A tryptophan on a helix is the most distinctive residue of this site on a universal stress protein from an Actinomycetes bacterium. The binder is a nanobody, numbered sequentially along its chain. Structures and outcomes here are computed, so any statement about binding is a prediction from a modeled interface.

Target: MTTTLETGKRGTVSEIIVGIDGSKSSIEAASWAYAEAALRGSDLRLLCVFQSPAVWLGMGEALGSVSSATVSGEELTNYATETIESVLATITQKLNVNVIKDAQQGHPGDVLVNRSRDADLLVLGSKGHSDVGSILVGSVVMHCVHHASCPVVVIPHHKK

Starting nanobody: QVQLVESGGGLVQAGGSLRLSCAASGLIIPPLLMGWFRQAPGKEREFVAAIFRDGKAFYADSVKGRFTISRDNSKNTQYLQMNSLKPEDTAVYYCAASGSPLGLAAENFDYWGQGTQVTVSS

Here is the predicted structure of the unmutated complex.
Amino acid sequence: MTTTLETGKRGTVSEIIVGIDGSKSSIEAASWAYAEAALRGSDLRLLCVFQSPAVWLGMGEALGSVSSATVSGEELTNYATETIESVLATITQKLNVNVIKDAQQGHPGDVLVNRSRDADLLVLGSKGHSDVGSILVGSVVMHCVHHASCPVVVIPHHKK
Amino acid sequence: QVQLVESGGGLVQAGGSLRLSCAASGLIIPPLLMGWFRQAPGKEREFVAAIFRDGKAFYADSVKGRFTISRDNSKNTQYLQMNSLKPEDTAVYYCAASGSPLGLAAENFDYWGQGTQVTVSS
């Protein structure tokens, strides 16, 4: 029979967003978010952010010269999508969750904050890689905590 | 838990060759990107080469044509074949890996080895 239109339409189908970078902490965050989406009856958006080709290649002083190298935005989109699919493949539970794979170009903090305006929950992994240049991951969490338009859940990374 | 272990460094004469290896352990997913950086005395760490899971490779202009990066995803191991070595290639070489498609800058690599010394004598 009919799921009432009012239940789904009045509140709109809620959406949980999880930030994906392929790290162990993002895998743990995705697993948690998937279970949470099932409990809430929410959609789950797996969002992986990638940079423009110029930024990706490190155009500027920090990397030295790689000016002969090229990468297309399409290639970077495909790598981001591959990352999402690899993370999703680690989730073995079979729950009835509508999953949306979302690869977006931009700065991770800005993209996540902007997307939080349309989400009920933003889920991120902790900075388990902070000591090896995962400052972007650590600064992303801090940026989202300060600026997101929805509650933020940070899934801690535990070394076992 | 995640460990990157380099091998293959050493002393070689100018014009010679070395092959570096780096094995990664403790990873759930093969890294999207593996690479090499190097640091000479008194200089900042610089990018050398990187390779995606699908085999697409990138090289610093200073090593392009002389160095070849490759990887074996079944072993989570990458290799750097260094030919036509020059004294300016002398450095500690660091293996690095990332699950993130954020870029080739060192700050985007999540995992690092402890480094292996390469010395090229004139």
């Amino acid at each position: 029979m009919t799921t009432t239109l009012e239940t789904g339409k009045r509140g709109t189908v809620s959406e949980i967003i999880v930030g994906i970078d392929g790290s162990k902490s993002s895998i743990e965050a995705a697993s948690w978010a998937y279970a949470e989406a099932a409990l809430r009856g929410s959609d789950l958006r797996l969002l992986c952010v990638f940079q423009s080709p110029a930024v990706w290649l490190g155009m500027g002083e920090a990397l030295g010269s790689v000016s002969s190298a090229t990468v297309s935005g399409e290639e970077l989109t495909n790598y981001a999508t591959e990352t999402i699919e690899s993370v999703l493949a680690t989730i073995t539970q079979k729950l009835n969750v509508n999953v949306i794979k979302d690869a977006q170009q931009g700065h991770p903090g800005d993209v996540l904050v902007n997307r939080s305006r349309d989400a009920d929950l933003l889920v991120l992994g902790s900075k388990g890689h902070s000591d090896v240049g995962s400052i972007l991951v650590g600064s992303v969490v801090m940026h989202c905590v300060h600026h997101a338009s929805c509650p933020v859940v940070v899934i801690p990374h535990h070394k076992k | 838990q995640v460990q990157l272990v380099e091998s293959g460094g050493g002393l070689v004469q100018a014009g010679g060759s070395l092959r570096l290896s780096c094995a990664a352990s403790g990873l759930i997913i093969p890294p999207l990107l593996m690479g090499w950086f190097r640091q000479a005395p008194g200089k900042e760490r610089e990018f050398v080469a990187a390779i995606f899971r699908d085999g697409k490779a990138f090289y610093a202009d200073s090593v392009k044509g002389r160095f070849t990066i490759s990887r074996d995803n079944s072993k989570n191991t990458q290799y750097l074949q260094m030919n036509s070595l020059k004294p300016e290639d002398t450095a500690v070489y660091y293996c690095a890996a990332s699950g993130s498609p954020l870029g080739l800058a060192a700050e985007n690599f999540d995992y690092w080895g402890q480094g292996t010394q390469v010395t090229v004598s004139s």

At the start, the binder's Phe52, Phe58, Pro101 and Leu104 surround that tryptophan, Trp56. The binder's Arg53 and Lys56 form salt bridges with target Glu82 and Glu75, while its Ile29 rests against target Ile27 and Ser86. Every edit is made in the binder, on the current lead, initially this design.

The first mutant, Phe58Glu with Tyr59Phe, scores below the current lead. The CDR2 phenylalanine packs against target Trp56, Leu57, Ala69 and Val71, whereas glutamate only grazes the neighboring loop, and the pose shifts. Position 59 is marginal either way, so the lost nonpolar cover is the likelier cause.

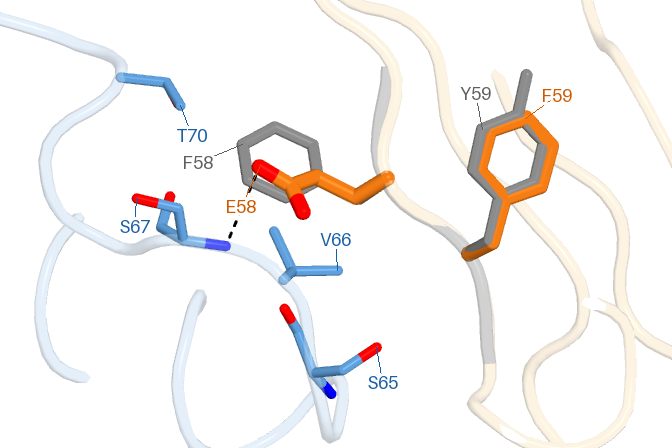
Phe58Glu and Tyr59Phe near target Ser65, Val66 and Thr70, superposed on the new pose, with old side chains gray, new ones orange and target residues blue. Each close-up shows one of several predicted models, with close polar atoms joined by dashes; the text follows the consensus of the predictions, so the two can differ.

Lys56Thr with Gly103Thr is strongly disfavored by the calculation. No reliable pose emerges, so explanations are tentative. Threonine cannot reproduce the lysine's salt bridge to target Glu75 and is probably too short to reach the Thr70 backbone. At 103, it adds bulk where glycine skims target Trp56.

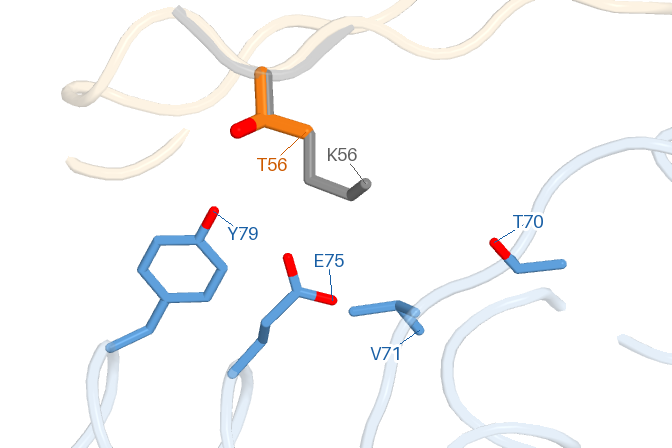
Lys56Thr laid onto the earlier pose, beside target Thr70, Val71 and Glu75.

Ser100Ile with Leu102Ile scores below the current lead. In CDR3, residue 100 trades a backbone hydrogen bond with target Asp21 for packing on Gly22 and Thr83, while residue 102 leaves target Pro108 for Asp21, Trp56 and His129. The pose shifts and binder Pro101 loses some packing, perhaps because branched side chains reshape the loop.

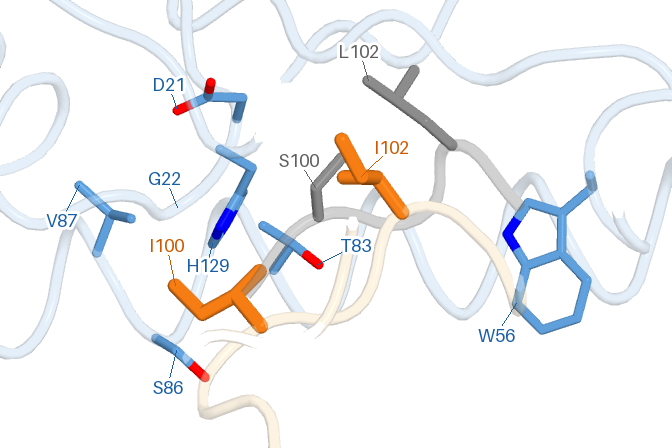
Ser100Ile and Leu102Ile among target Asp21, Gly22, Trp56, Thr83 and His129.

Leu33Phe with Phe52Tyr scores about level with the current lead, which stays. The new phenylalanine packs on target Trp56 and Tyr79, and the tyrosine gives up Trp56 but hydrogen-bonds to Glu82. As the pose shifts, binder Asp54 loses its hydrogen bond to target Tyr79. Gains and losses seem to cancel.

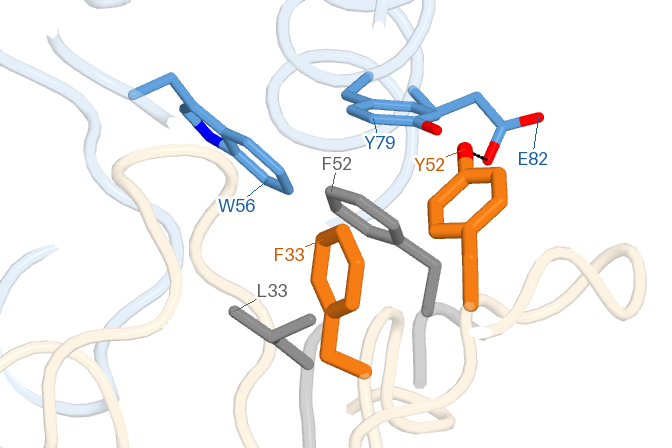
Leu33Phe and Phe52Tyr with target Trp56, Tyr79 and Glu82.

Leu102Met with Glu107Ser is favored by the calculation and becomes the current lead. Methionine keeps the leucine's contact with target Pro108 and also reaches Val49, plausibly because an unbranched chain threads further in. Neither residue at 107 makes steady contact, although removing a charge could also matter.

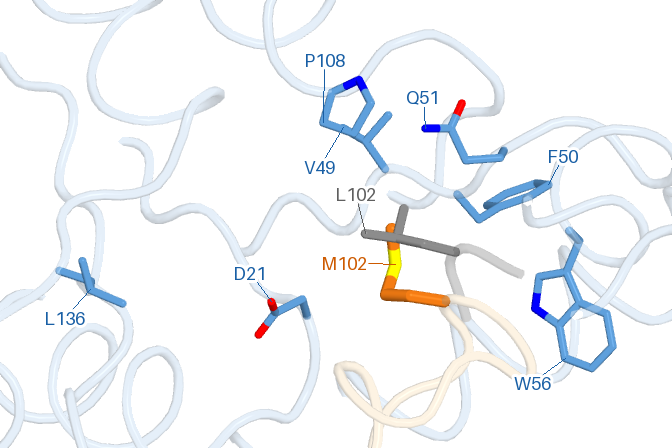
Leu102Met with target Val49, Trp56 and Pro108.

Ile28Pro with Leu104Ile scores above the current lead, and both edits carry forward. Proline keeps target Ile27, loses Thr90 and may stiffen CDR1. Isoleucine stays on target Trp56 while exchanging Leu57 for Leu63 and Val66, still nonpolar company. Binder Ser100 also gains a hydrogen bond to target His129.

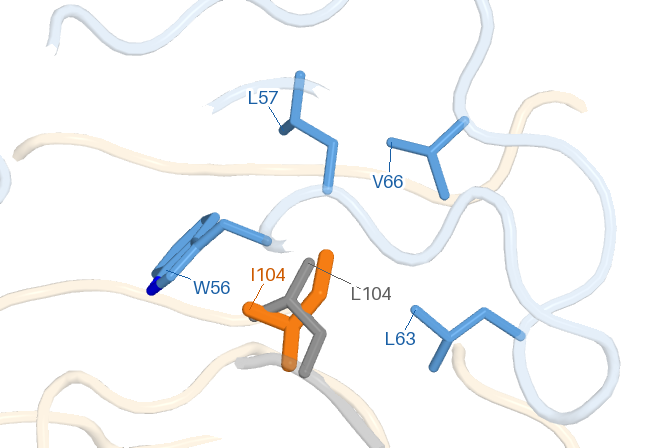
Leu104Ile with target Trp56, Leu57, Leu63 and Val66.

Ser100Tyr with Ser107Thr scores far below the current lead. The serine's hydrogen bonds to target Asp21 and His129 vanish, and the ring settles against Phe50, Tyr79, Ala80 and Thr83. Binder Pro101 loses Tyr79 and Ala80, suggesting that the tyrosine displaces its own neighbor. Residue 107 stays peripheral.

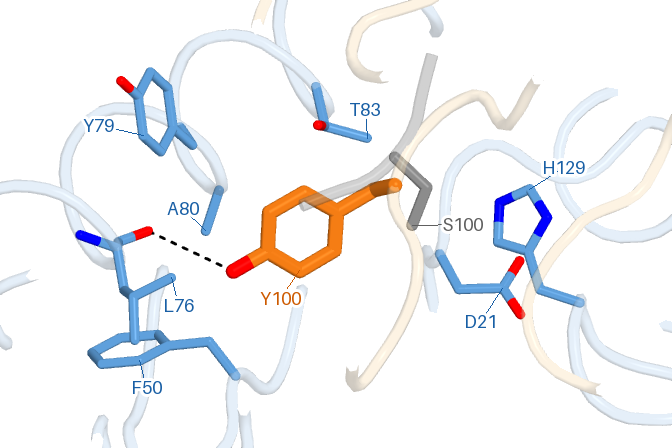
Ser100Tyr among target Asp21, Phe50, Tyr79, Ala80 and Thr83.

The calculation strongly disfavors Phe109Asn with Asp110Asn. The aspartate's hydrogen bond to target His129 disappears, and Asn110 meets target Met59 in a different pose. Phe109 only brushes the target, so its ring may serve mainly to support CDR3.

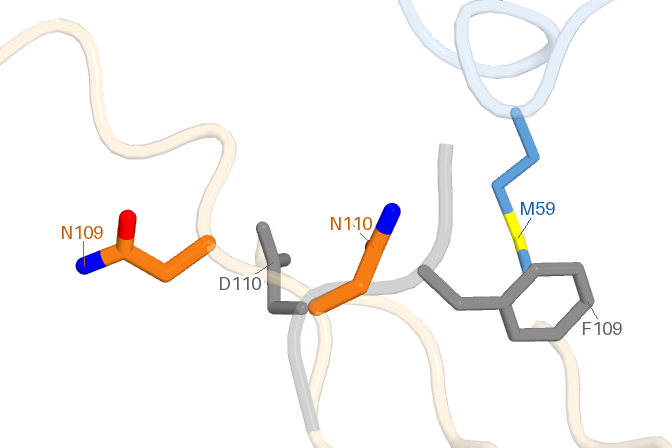
Phe109Asn and Asp110Asn near target Met59, with the old binder superposed on the new pose.

Ser100Thr with Ala106Leu also scores far below the current lead. Threonine retains a hydroxyl but makes neither of the serine's hydrogen bonds to target Asp21 and His129, and the binder docks differently. Leucine finds no steady partner where alanine grazes target Leu63. Either added bulk could disturb the loop.

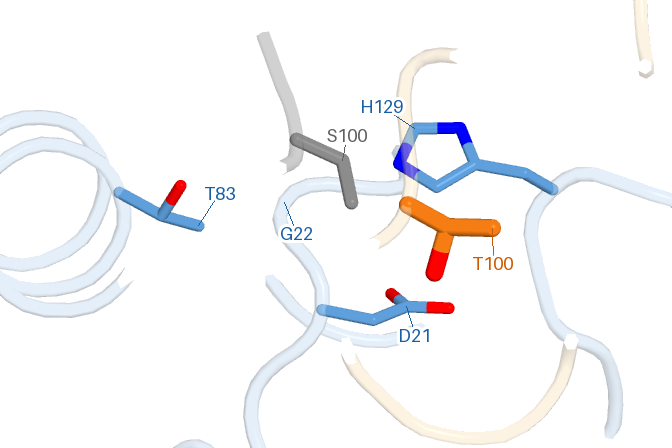
Ser100Thr with target Asp21, Gly22, Thr83 and His129.

Pro30Leu with Ser98Leu is heavily disfavored. Old and new side chains alike make little contact with the target, yet the pose shifts, and binder Ile29 slides from target Ile27 and Ser86 toward Tyr79, Glu82 and Thr83. An effect on loop shape seems likely.

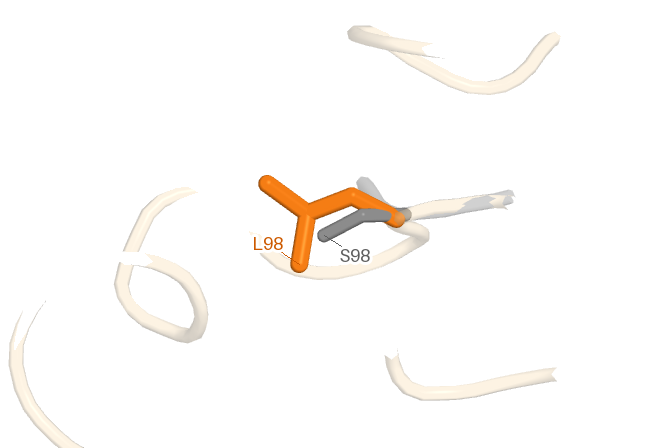
Ser98Leu, with the old binder superposed on the new pose and no target residue near enough to draw.

Ile29Val with Met102Pro falls far below the current lead. The shorter valine sits on target Tyr79 and Glu82 instead of Ile27, Ser86 and Val87. Proline touches target Trp56 but gives up the methionine's reach to Asp21 and Val49. The pose shifts, perhaps because both nonpolar anchors are shortened.

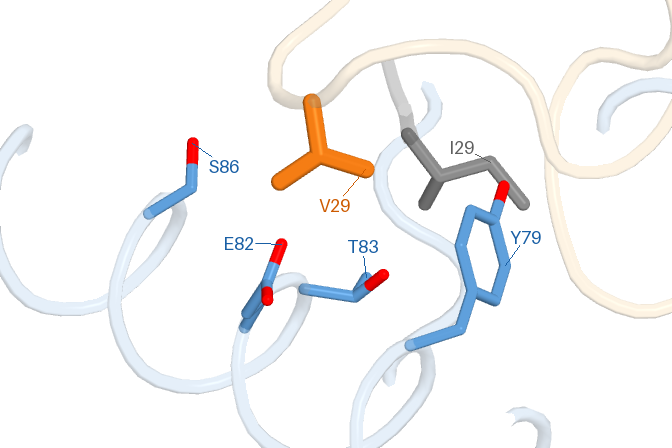
Ile29Val near target Tyr79, Glu82 and Ser86, with the old binder superposed on the new pose.

Ile104Leu with Ser107Glu scores about the same as the current lead and is not kept. Leucine still covers target Trp56 and Val66, though not Leu63, and glutamate merely skims His129. Since both edits restore starting residues, the earlier gains may owe more to binder Met102 and Pro28.

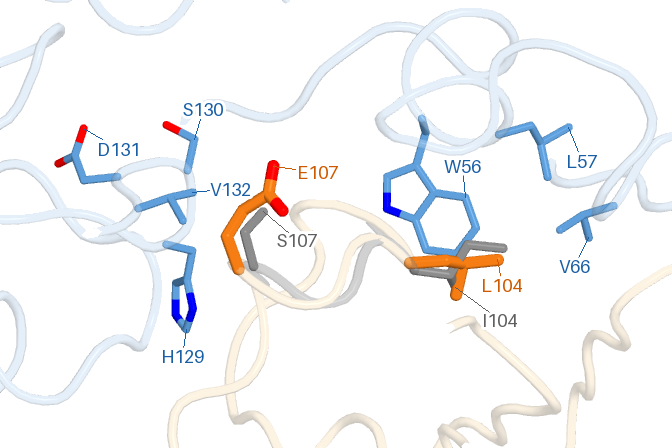
Ile104Leu and Ser107Glu with target Trp56, Val66 and His129.

Pro30Leu with Pro101Thr is strongly disfavored by the calculation. Pro101 packs against target Cys48, Tyr79, Ala80 and Thr83 and makes a backbone hydrogen bond to Trp56, whereas threonine only grazes Tyr79. Binder Ile29 again leaves target Ile27, as in the earlier Pro30Leu mutant, so both prolines may matter.

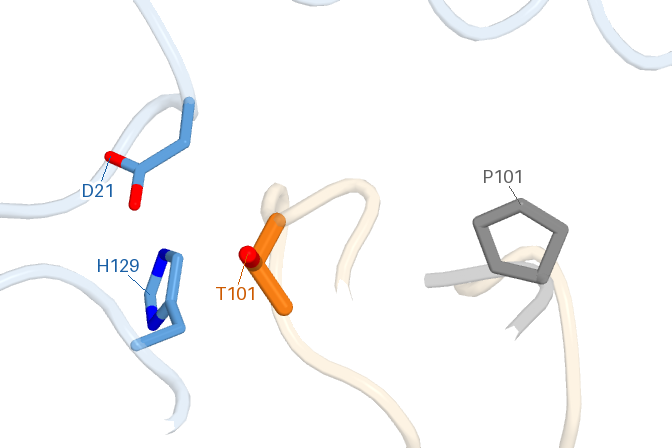
Pro101Thr near target Asp21 and His129, with the old binder superposed on the new pose.

Gly103Val with Asp110Gln scores far below the current lead. Valine lies against target Ser130, whereas glycine skims Trp56, and glutamine replaces the hydrogen bond to target His129 with packing. The pose shifts, pulling binder Phe58 off Trp56. Both mutants that replace Gly103 fare poorly, suggesting a need for glycine's small size or flexibility.

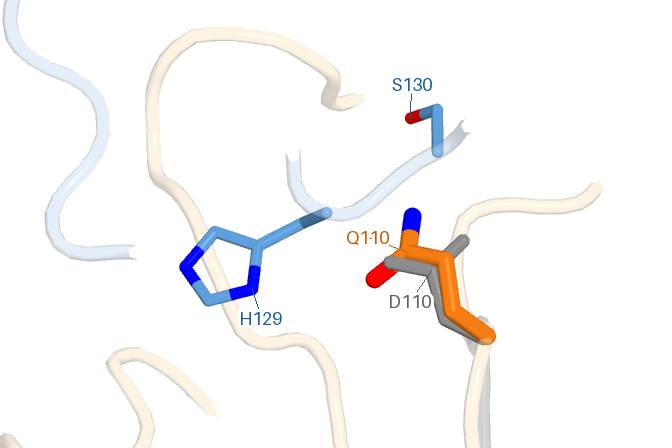
Asp110Gln beside target His129 and Ser130, with the old binder superposed on the new pose.

Gly99Pro with Asp110Gln scores above the current lead and replaces it. Proline keeps the backbone hydrogen bond to target Thr83, adds packing on Gly22 and may brace CDR3. Glutamine lies against target Ser23 and His129. It is evidently tolerated here, which points toward Gly103Val as the previous mutant's problem.

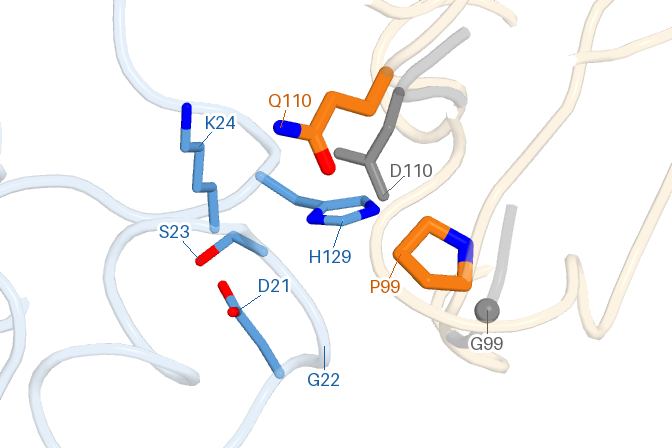
Gly99Pro and Asp110Gln with target Gly22, Ser23 and His129.

The calculation heavily disfavors Ala105Gly with Asn108Asp. Only faint contacts with target Glu61 and His129 are lost at these positions, too little to explain the drop. Farther away, binder Asp61 loses its packing on target Val66 and a hydrogen bond to Ser67.

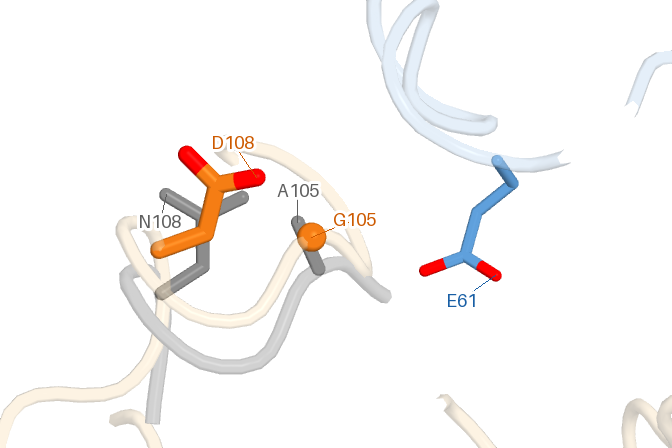
Ala105Gly and Asn108Asp near target Glu61.

Ser100Gly with Ala105Gly scores below the current lead. Gly100 makes a backbone hydrogen bond with target Asp21, where serine now has only light contact, and Gly105 brushes target Leu63. However, binder Pro99 loses its hydrogen bond to target Thr83. The added glycines may leave CDR3 too loose.

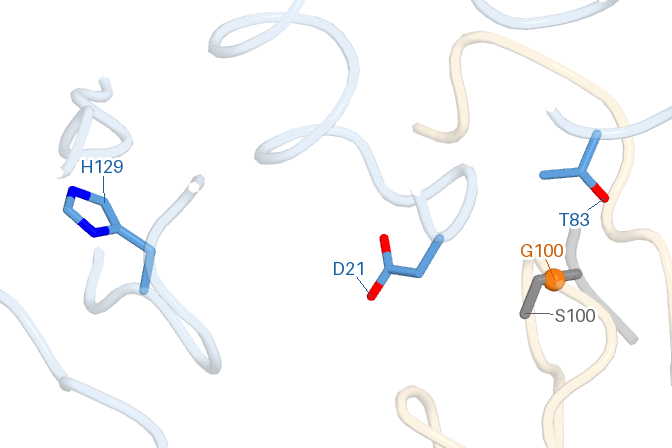
Ser100Gly with target Asp21, Thr83 and His129.

The best design overall carries Ile28Pro, Gly99Pro, Leu102Met, Leu104Ile, Glu107Ser and Asp110Gln. It scores far above the start, with a confidently predicted interface.

Final nanobody: QVQLVESGGGLVQAGGSLRLSCAASGLPIPPLLMGWFRQAPGKEREFVAAIFRDGKAFYADSVKGRFTISRDNSKNTQYLQMNSLKPEDTAVYYCAASPSPMGIAASNFQYWGQGTQVTVSS

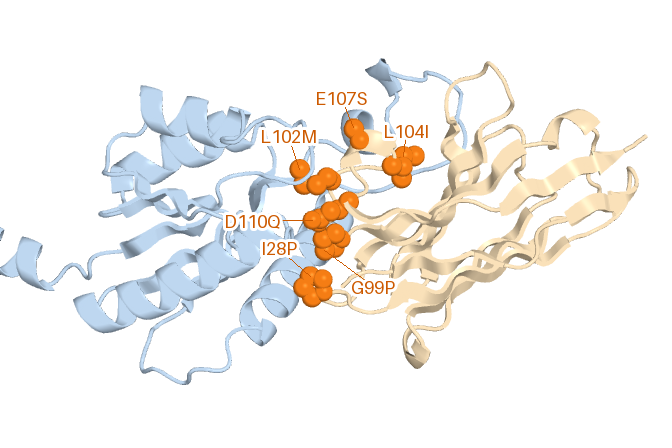
The final complex, target pale blue and binder pale orange, with side chains that differ from the start as orange spheres.

The predictions favor nonpolar cover around target Trp56 and Tyr79: aromatic rings at binder positions 52 and 58, proline at 101, and isoleucine or leucine at 104. They favor keeping binder Ile29 against target Ile27, along with the polar contacts of binder Arg53, Asp54, Lys56 and Asp61 with target Glu82, Tyr79, Glu75 and Ser67, respectively. Prolines at binder 28, 30 and 99, methionine at 102 and glutamine at 110 also belong to the favored combination.

The calculation disfavors mutants that replace binder Ser100, enlarge Gly103, trim Ala105, shorten Lys56 or put a charge at 58, and extra contacts are no assurance of a gain when the pose moves. Because every edit comes paired with another, these preferences for individual positions remain inferences.